A helix studded with carboxylates, a neighboring helix bearing lysines, and a small nonpolar patch beside them: this site on dynein light chain confronts an antibody with both signs of charge, and any charged group that becomes buried must be compensated for the water it loses.

The target sequence is: MSDRKAVIKNADMSEDMQQDAVECATQALEKYNIEKDIAAHIKKEFDKKYNPTWHCIVGRNFGSYVTHETKHFIYFYLGQVAILLFKSG

The starting antibody Fv is: VH: QVQLVQSGAEVKKPGASVKVSCKASGYNISYGGINWMRQAPGQGLEWMGWIFPLLGKTTYADKFQGRVTFTLDTSISTAYMELSRLRSDDTAVYYCARRKYSSDVEESYLEIWGQGTLVTVSS VL: DVVMTQSPLSLPVTLGQPASISCRSSQSLVDEDRGTLLHWYLQKPGQSPQLLIYLASNRASGVPDRFSGSGSGTDFTLKISRVEAEDVGVYYCMQSLQKPRTFGQGTKLEIK

Here is the predicted structure of the unmutated complex.
């Protein structure tokens, strides 16, 4: 756990929200083993704190092309796991 | 139980440097931002800056840019604030603080403060 | 920088009576996603500051319900419905909308 590294690849998001995304993802990776459960946890927490509708994709190797609300997008790695989190709707 | 324990009081001469430590227990110090504040005697609180090691981000308040450095030693769960070229108006109590780590995101607005470290700068 | 102005700076209060502290910011503290980024702290004598109210109106864990926060935009109020001896100290408002994060000057509450 302590040697897991976060790398922000692309962010259009306030620093407070980026901090929350990384902390939430760290918590989810400790709690869940299946990528869809990790994504569901992150999405649900962001809907609760920052209002619907958030979308989250978790995996090791995926392509994505999304449209997001301004200031509501982050793509980062936590260890080997890529996490895409954005608001649209 | 998360706690932040700071190093003891220091007396310094003008022109010297001081390094204040902030040791975390019950928490992986690299997973959250550590804020540094100070409070001159009889005065209010002043934010000095912030470090979030997991993101590799550090921000210094403009007033301290060039004189202050924040570092972290994850092996002993300790954050450091070093202030150089000390002046008499740097006499203050220095605090570290963070958001309380929680599995519940709503609780992320709760903060844990160290006990403070008095730094006295006198000639 | 966002300037935070508190009033009064000194507040002598009789035990059991209400107290009210005002905080004004030089710009709106409303963020469309993060809420109203105004927080209240109490620094009891000889102690480090402790969070009382976050996001203008939410009580931190363990804070008695006699404390309440209100306001929006640039004008904020902390109220204590019935002051107790343990409430003595200096109260600060703080904005976290933008860096540098800034505090009000403090309001010293004393029992008269």
């Amino acid at each position: 756990m302590s040697d897991r590294k976060a790398v922000i690849k692309n962010a259009d998001m306030s620093e407070d929200m980026q901090q929350d995304a990384v902390e939430c993802a760290t918590q989810a990776l400790e709690k869940y083993n299946i990528e869809k459960d990790i994504a569901a946890h992150i999405k649900k927490e962001f809907d609760k704190k920052y209002n619907p509708t958030w979308h989250c994709i978790v995996g090791r190797n995926f392509g994505s092309y999304v449209t997001h609300e301004t200031k509501h997008f982050i793509y980062f790695y936590l260890g080997q796991v890529a996490i895409l989190l954005f608001k649209s709707g | 139980q998360v706690q932040l324990v700071q190093s003891g009081a220091e007396v310094k001469k003008p022109g010297a440097s001081v390094k204040v430590s902030c040791k975390a227990s019950g928490y992986n110090i690299s997973y959250g931002g550590i804020n540094w504040m100070r409070q001159a005697p009889g005065q209010g609180l002043e934010w000095m800056g912030w470090i979030f090691p997991l993101l590799g981000k550090t921000t210094y308040a403009d007033k301290f840019q060039g004189r202050v450095t924040f570092t972290l030693d994850t092996s002993i769960s300790t954050a450091y604030m070093e202030l150089s070229r000390l002046r008499s108006d740097d006499t203050a109590v220095y605090y570290c603080a963070r958001r309380k780590y929680s599995s519940d995101v709503e609780e992320s607005y709760l903060e844990i403060w160290g006990q403070g470290t008095l730094v006295t700068v006198s000639s | 920088d966002v300037v935070m102005t508190q009033s009064p700076l000194s507040l002598p209060v009789t035990l059991g009576q209400p107290a009210s502290i005002s905080c004004r910011s030089s710009q709106s503290l409303v963020d469309e996603d993060r809420g109203t980024l105004l927080h209240w702290y109490l620094q009891k004598p000889g102690q480090s500051p402790q969070l009382l109210i976050y996001l203008a109106s939410n009580r931190a864990s363990g804070v008695p319900d006699r404390f309440s926060g209100s306001g929006s935009g640039t004008d904020f109020t902390l109220k204590i419905s019935r002051v107790e001896a343990e409430d003595v100290g200096v109260y600060y408002c703080m904005q976290s909308l933008q860096k540098p994060r800034t505090f009000g000057q403090g309001t010293k509450l004393e029992i008269k």

HC and LC mark the antibody's heavy and light chains, each numbered sequentially. Every structure and binding outcome here comes from computation, not measurement. Each mutant is made from the best design so far, the incumbent, and compared with it.

The first mutant is HC S103K + LC R101K, at two positions with no lasting target contact. It gives a predicted loss of affinity and is set aside. No reliable bound structure emerges, so contacts cannot explain the loss or assign it to either mutation.

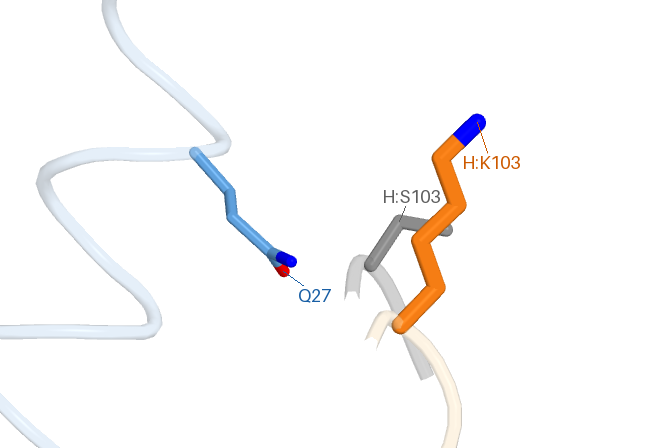
HC S103K is shown near target Gln27, with the old side chain gray, the new one orange and the target blue. Here and below, any dashes link polar atoms that lie close in one sampled model; the discussion ignores those that don't recur across predictions.

Next comes HC N28G+R99K. HC Asn28 only grazes target Ser2, whereas HC Arg99 lies against target Gln19 and forms salt bridges with Asp20 and Glu23. For this pair, predicted binding is lower, and the complex cannot be modeled with confidence. Lysine keeps the charge but may span neighboring carboxylates less well than arginine's broad guanidinium group, though the flexible glycine could also be responsible.

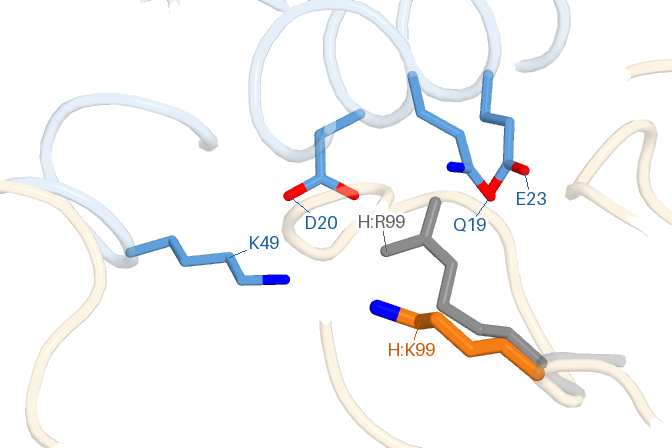
HC R99K is overlaid on the incumbent's pose, near target Gln19, Asp20, Glu23 and Lys49.

HC Y31A+S102R replaces a tyrosine that rests on target Thr26 and hydrogen-bonds to the Met1 backbone, plus a serine that brushes target Gln27. Here is the call: predicted binding is down. The mutant's placement is uncertain. Losing the aromatic surface and crowding CDR-H3 with arginine are both plausible causes.

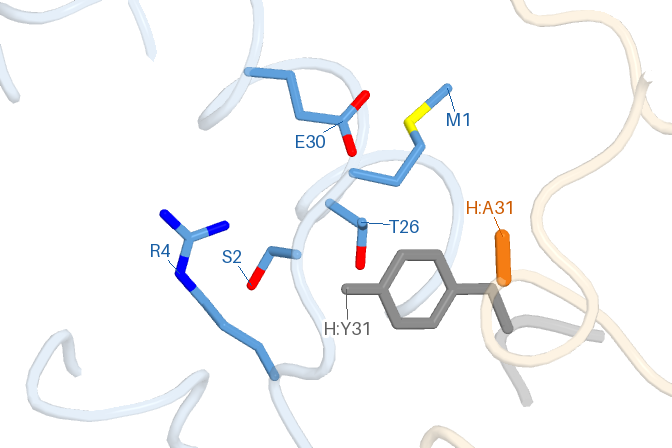
HC Y31A is shown with target Met1, Ser2, Arg4, Thr26 and Glu30.

HC S108N alters a serine that hydrogen-bonds to target Lys49. Predicted affinity is roughly at parity, so the incumbent stays. Asparagine makes only glancing contact with the lysine, which suggests that the original bond adds little. An exposed hydrogen bond often merely replaces one to water.

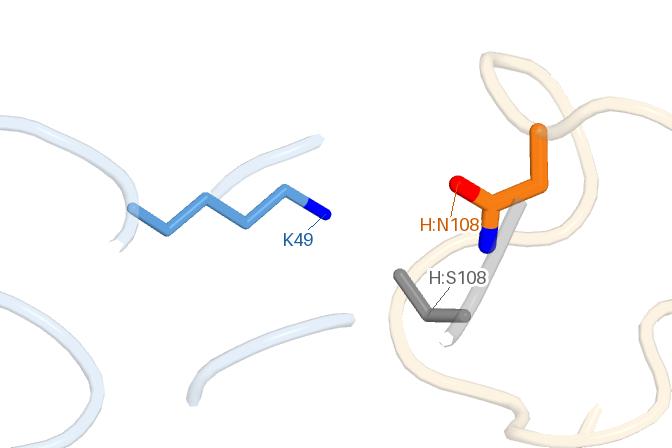
HC S108N is shown beside target Lys49, with the earlier binder overlaid on the new pose.

In HC S30D+Y101R, the original serine has no persistent partner and the tyrosine just reaches target Gln27. For this mutant, expected binding is lower. With two new charges and no trustworthy structure, the cause remains open.

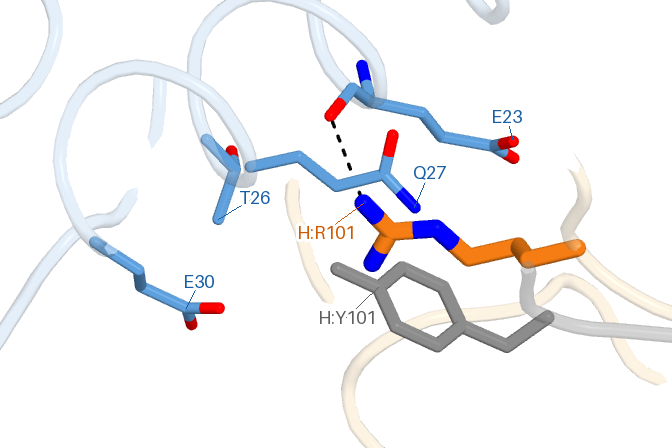
HC Y101R is shown with target Glu23, Thr26, Gln27 and Glu30.

HC E106P changes a CDR-H3 glutamate that makes no consistent target contact. The call is that predicted binding is up, and this mutant becomes the incumbent. Proline nestles against target Lys49 and Tyr50. HC Tyr101 gains a hydrogen bond to target Glu45, and the HC Ser102 backbone gains one to Lys49, while HC Val105 gives up its packing against those two residues. Proline restricts the backbone, so it may favor a loop shape that fits this helix while also supplying a compact nonpolar surface.

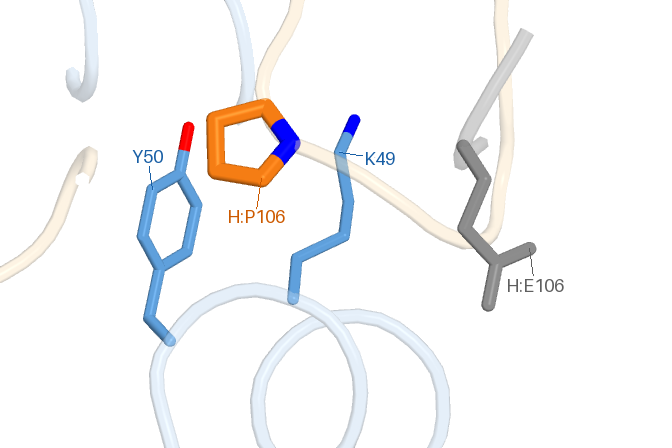
HC E106P is shown with target Lys49 and Tyr50, with the earlier binder overlaid on the new pose.

HC R99H+P106W replaces both that proline and the arginine paired with target Asp20 and Glu23. The result is a large predicted affinity loss, with no dependable bound arrangement. Histidine is shorter than arginine and mostly neutral, and tryptophan adds bulk without proline's constraint. Either could account for the damage.

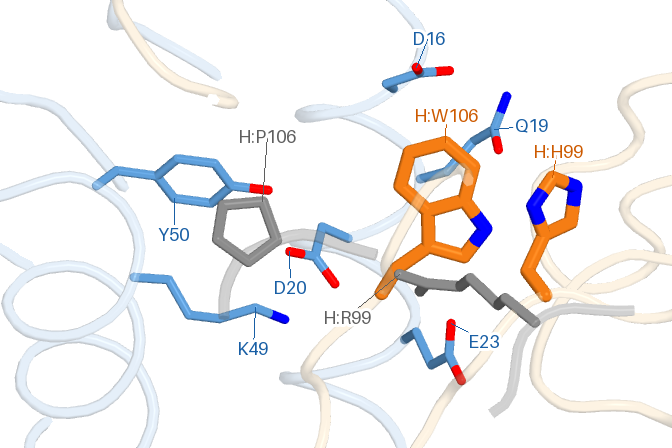
HC R99H+P106W is overlaid on the incumbent's pose, near target Asp20, Glu23, Lys49 and Tyr50.

HC G32A adds a methyl group where glycine lightly touches target Glu23. For G32A, predicted binding is lower. Alanine only skims target Gln19 and Glu23, so the contacts offer little explanation. CDR-H1 may need glycine's small size or backbone freedom here.

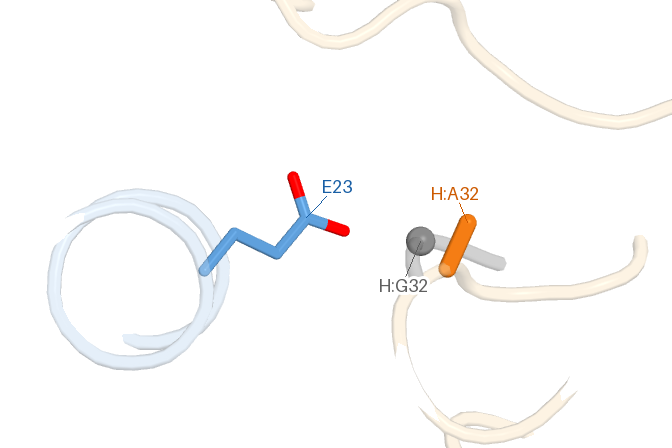
HC G32A is shown beside target Glu23.

HC P106E + LC K99P takes the proline away from target Lys49 and Tyr50 and replaces a lysine now salt-bridged to target Glu15 and Asp16. Here the call is that predicted binding is sharply down, and the model settles on no clear pose. The reversion presumably surrenders the earlier gain. Yet the starting design has a defined interface with that same glutamate, which implicates LC K99P too, perhaps through lost charge pairing or a distorted loop.

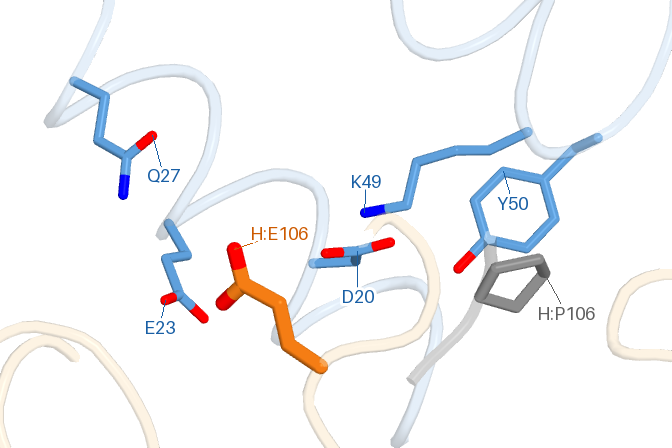
HC P106E is overlaid on the incumbent's pose, near target Asp20, Glu23, Gln27, Lys49 and Tyr50.

HC S102P changes the serine whose backbone hydrogen-bonds to target Lys49. This mutant shows a predicted loss of affinity. Proline finds no stable contact, HC Tyr101 loses its bond to target Glu45, and HC Asp104 loses its packing and salt bridge with target Lys48. New contacts, including a backbone bond from HC Ser103 to target Lys49, apparently fail to compensate. The constraint that suits HC position 106 probably bends the loop unfavorably here.

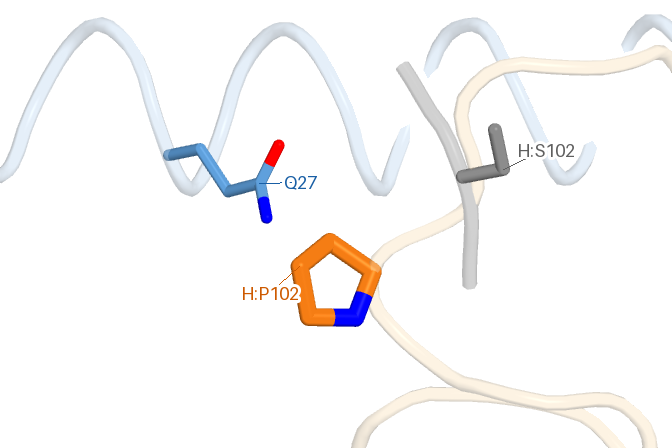
HC S102P is shown near target Gln27, with the earlier binder overlaid on the new pose.

LC R101L replaces an arginine that, in the incumbent, forms a salt bridge with target Asp16. For R101L, computed binding is lower. Leucine does not engage the target, and contacts from CDR-H3 to target Glu45, Lys48 and Lys49 are lost as well. The arginine may both complement the acid and help support the adjacent loop.

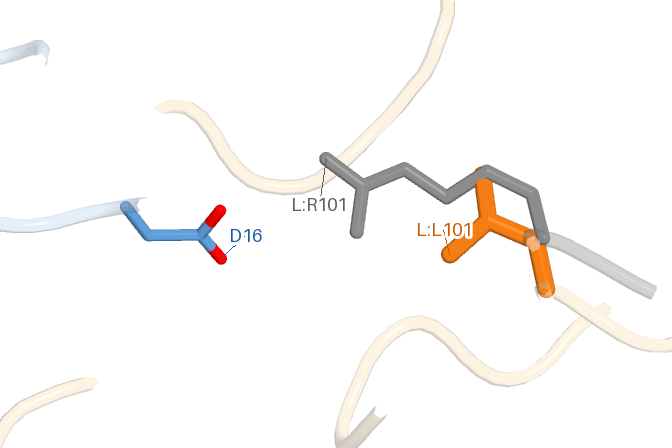
LC R101L is shown beside target Asp16.

HC L55K changes a CDR-H2 leucine lying against the nonpolar patch of target Ala6, Ile8 and Val22. Here is the call for L55K: predicted binding is up, and the mutation joins HC E106P in the incumbent. Lysine retains only the Ile8 packing. Elsewhere, HC Tyr31 reaches target Ala6, HC Trp50 meets target Glu15, and the HC Gly33 backbone bonds to target Gln19, although HC Asp104 stops packing against target Lys48. Lysine's methylene groups can partly stand in for leucine, and its charge may suit the acidic surroundings. It forms no salt bridge, so the benefit may be indirect.

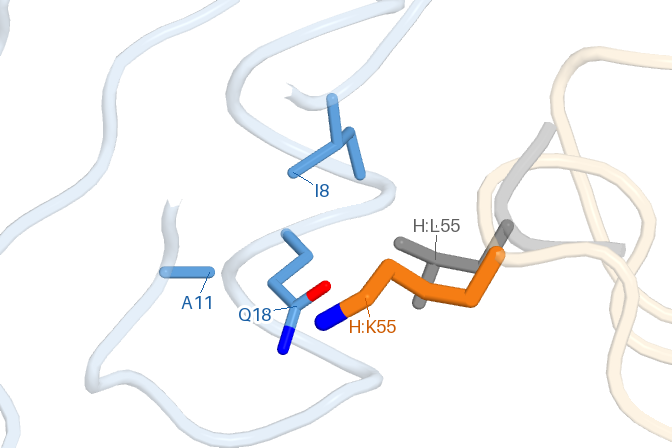
HC L55K is shown with target Ile8, Ala11 and Gln18, with the earlier binder overlaid on the new pose.

The next mutant is HC Y31K + LC R101Y. HC Tyr31 now contacts target Ala6, Val22, Thr26 and Leu78 and hydrogen-bonds to Ser2 and the Arg4 backbone, while LC Arg101 only grazes target Asp16. Predicted affinity suffers a large loss, and no convincing complex results. Lysine is unlikely to reproduce the ring's broad packing, but the LC mutation may share the blame.

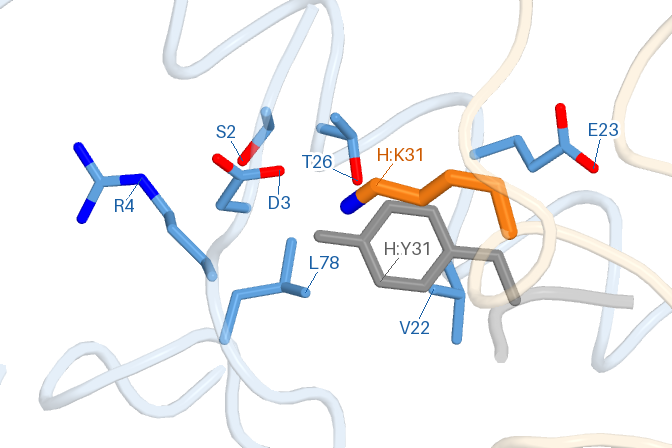
HC Y31K is overlaid on the incumbent's pose, near target Ser2, Arg4, Val22, Thr26 and Leu78.

HC E107R + LC S96R replaces a glutamate at the fringe of target Asp16 and a serine with no regular partner. For this pair, predicted binding is higher, and both mutations enter the incumbent. HC Arg107 lies along target Lys49 and hydrogen-bonds to Asn51, while LC Arg96 forms a salt bridge with target Asp16. HC Arg99 also gains contacts with Asp16, as several HC contacts with target Gln19 fall away. Removing an acid and adding a base near Asp16 plausibly improves the charge match, though neither mutation can be credited alone.

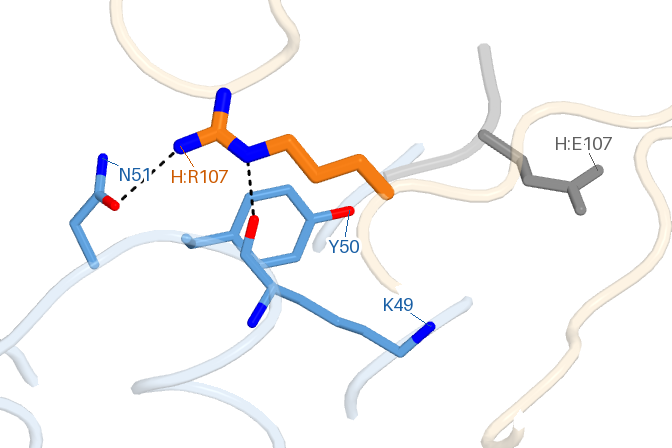
HC E107R is shown with target Lys49, Tyr50 and Asn51, with the earlier binder overlaid on the new pose.

LC R34N alters a CDR-L1 arginine that both presses against target Asp16 and pairs with its charge. The call for R34N is that predicted binding is down, so arginine stays. Asparagine merely brushes target Tyr50, and HC Tyr109 loses its hydrogen bond to that residue. A short, neutral amide apparently cannot replace the salt bridge, even with other arginines nearby.

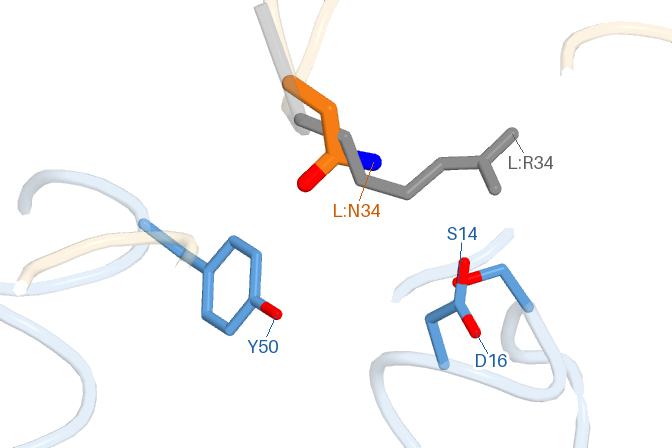
LC R34N is shown with target Ser14, Asp16 and Tyr50.

The best design overall carries HC L55K+E106P+E107R and LC S96R. It is predicted to bind far better than the starting antibody, and its interface is modeled with confidence.

Its sequence is: VH: QVQLVQSGAEVKKPGASVKVSCKASGYNISYGGINWMRQAPGQGLEWMGWIFPLKGKTTYADKFQGRVTFTLDTSISTAYMELSRLRSDDTAVYYCARRKYSSDVPRSYLEIWGQGTLVTVSS VL: DVVMTQSPLSLPVTLGQPASISCRSSQSLVDEDRGTLLHWYLQKPGQSPQLLIYLASNRASGVPDRFSGSGSGTDFTLKISRVEAEDVGVYYCMQRLQKPRTFGQGTKLEIK

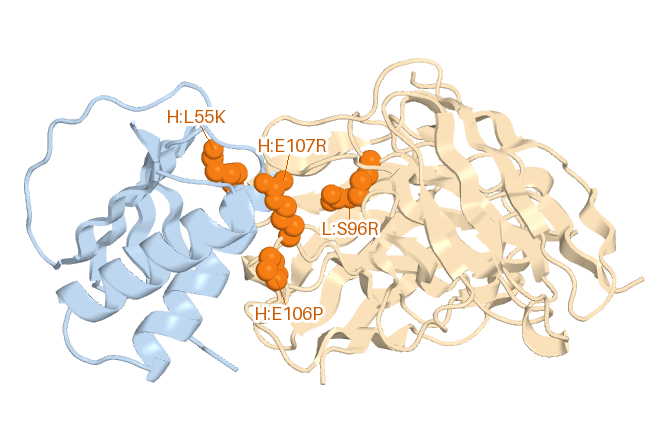
The final complex is shown with the target pale blue, the binder pale orange and the side chains that differ from the start as orange spheres.

The predictions favor long, positively charged side chains facing the target's acidic helix. LC Arg34, LC Arg96 and HC Arg99 converge on target Asp16, with HC Arg99 also reaching Asp20, while HC Arg98 pairs with target Glu23 and HC Lys57 with target Glu15. At the nonpolar patch, they favor an aromatic HC Tyr31 against target Ala6, Val22, Thr26 and Leu78, with HC Leu54 and the hydrocarbon stem of HC Lys55 covering target Ile8. Around target Lys49, Tyr50 and Asn51, the preferred CDR-H3 presents Tyr101, the Ser102 backbone, Arg107 and Tyr109, with Pro106 probably shaping the loop.

The predictions disfavor neutral replacements for LC Arg34 or Arg101, even a methyl group at HC Gly32, and proline at HC position 102. Replacing HC Tyr31, HC Arg99 or LC Lys99 also looks risky, although that evidence comes from paired mutations.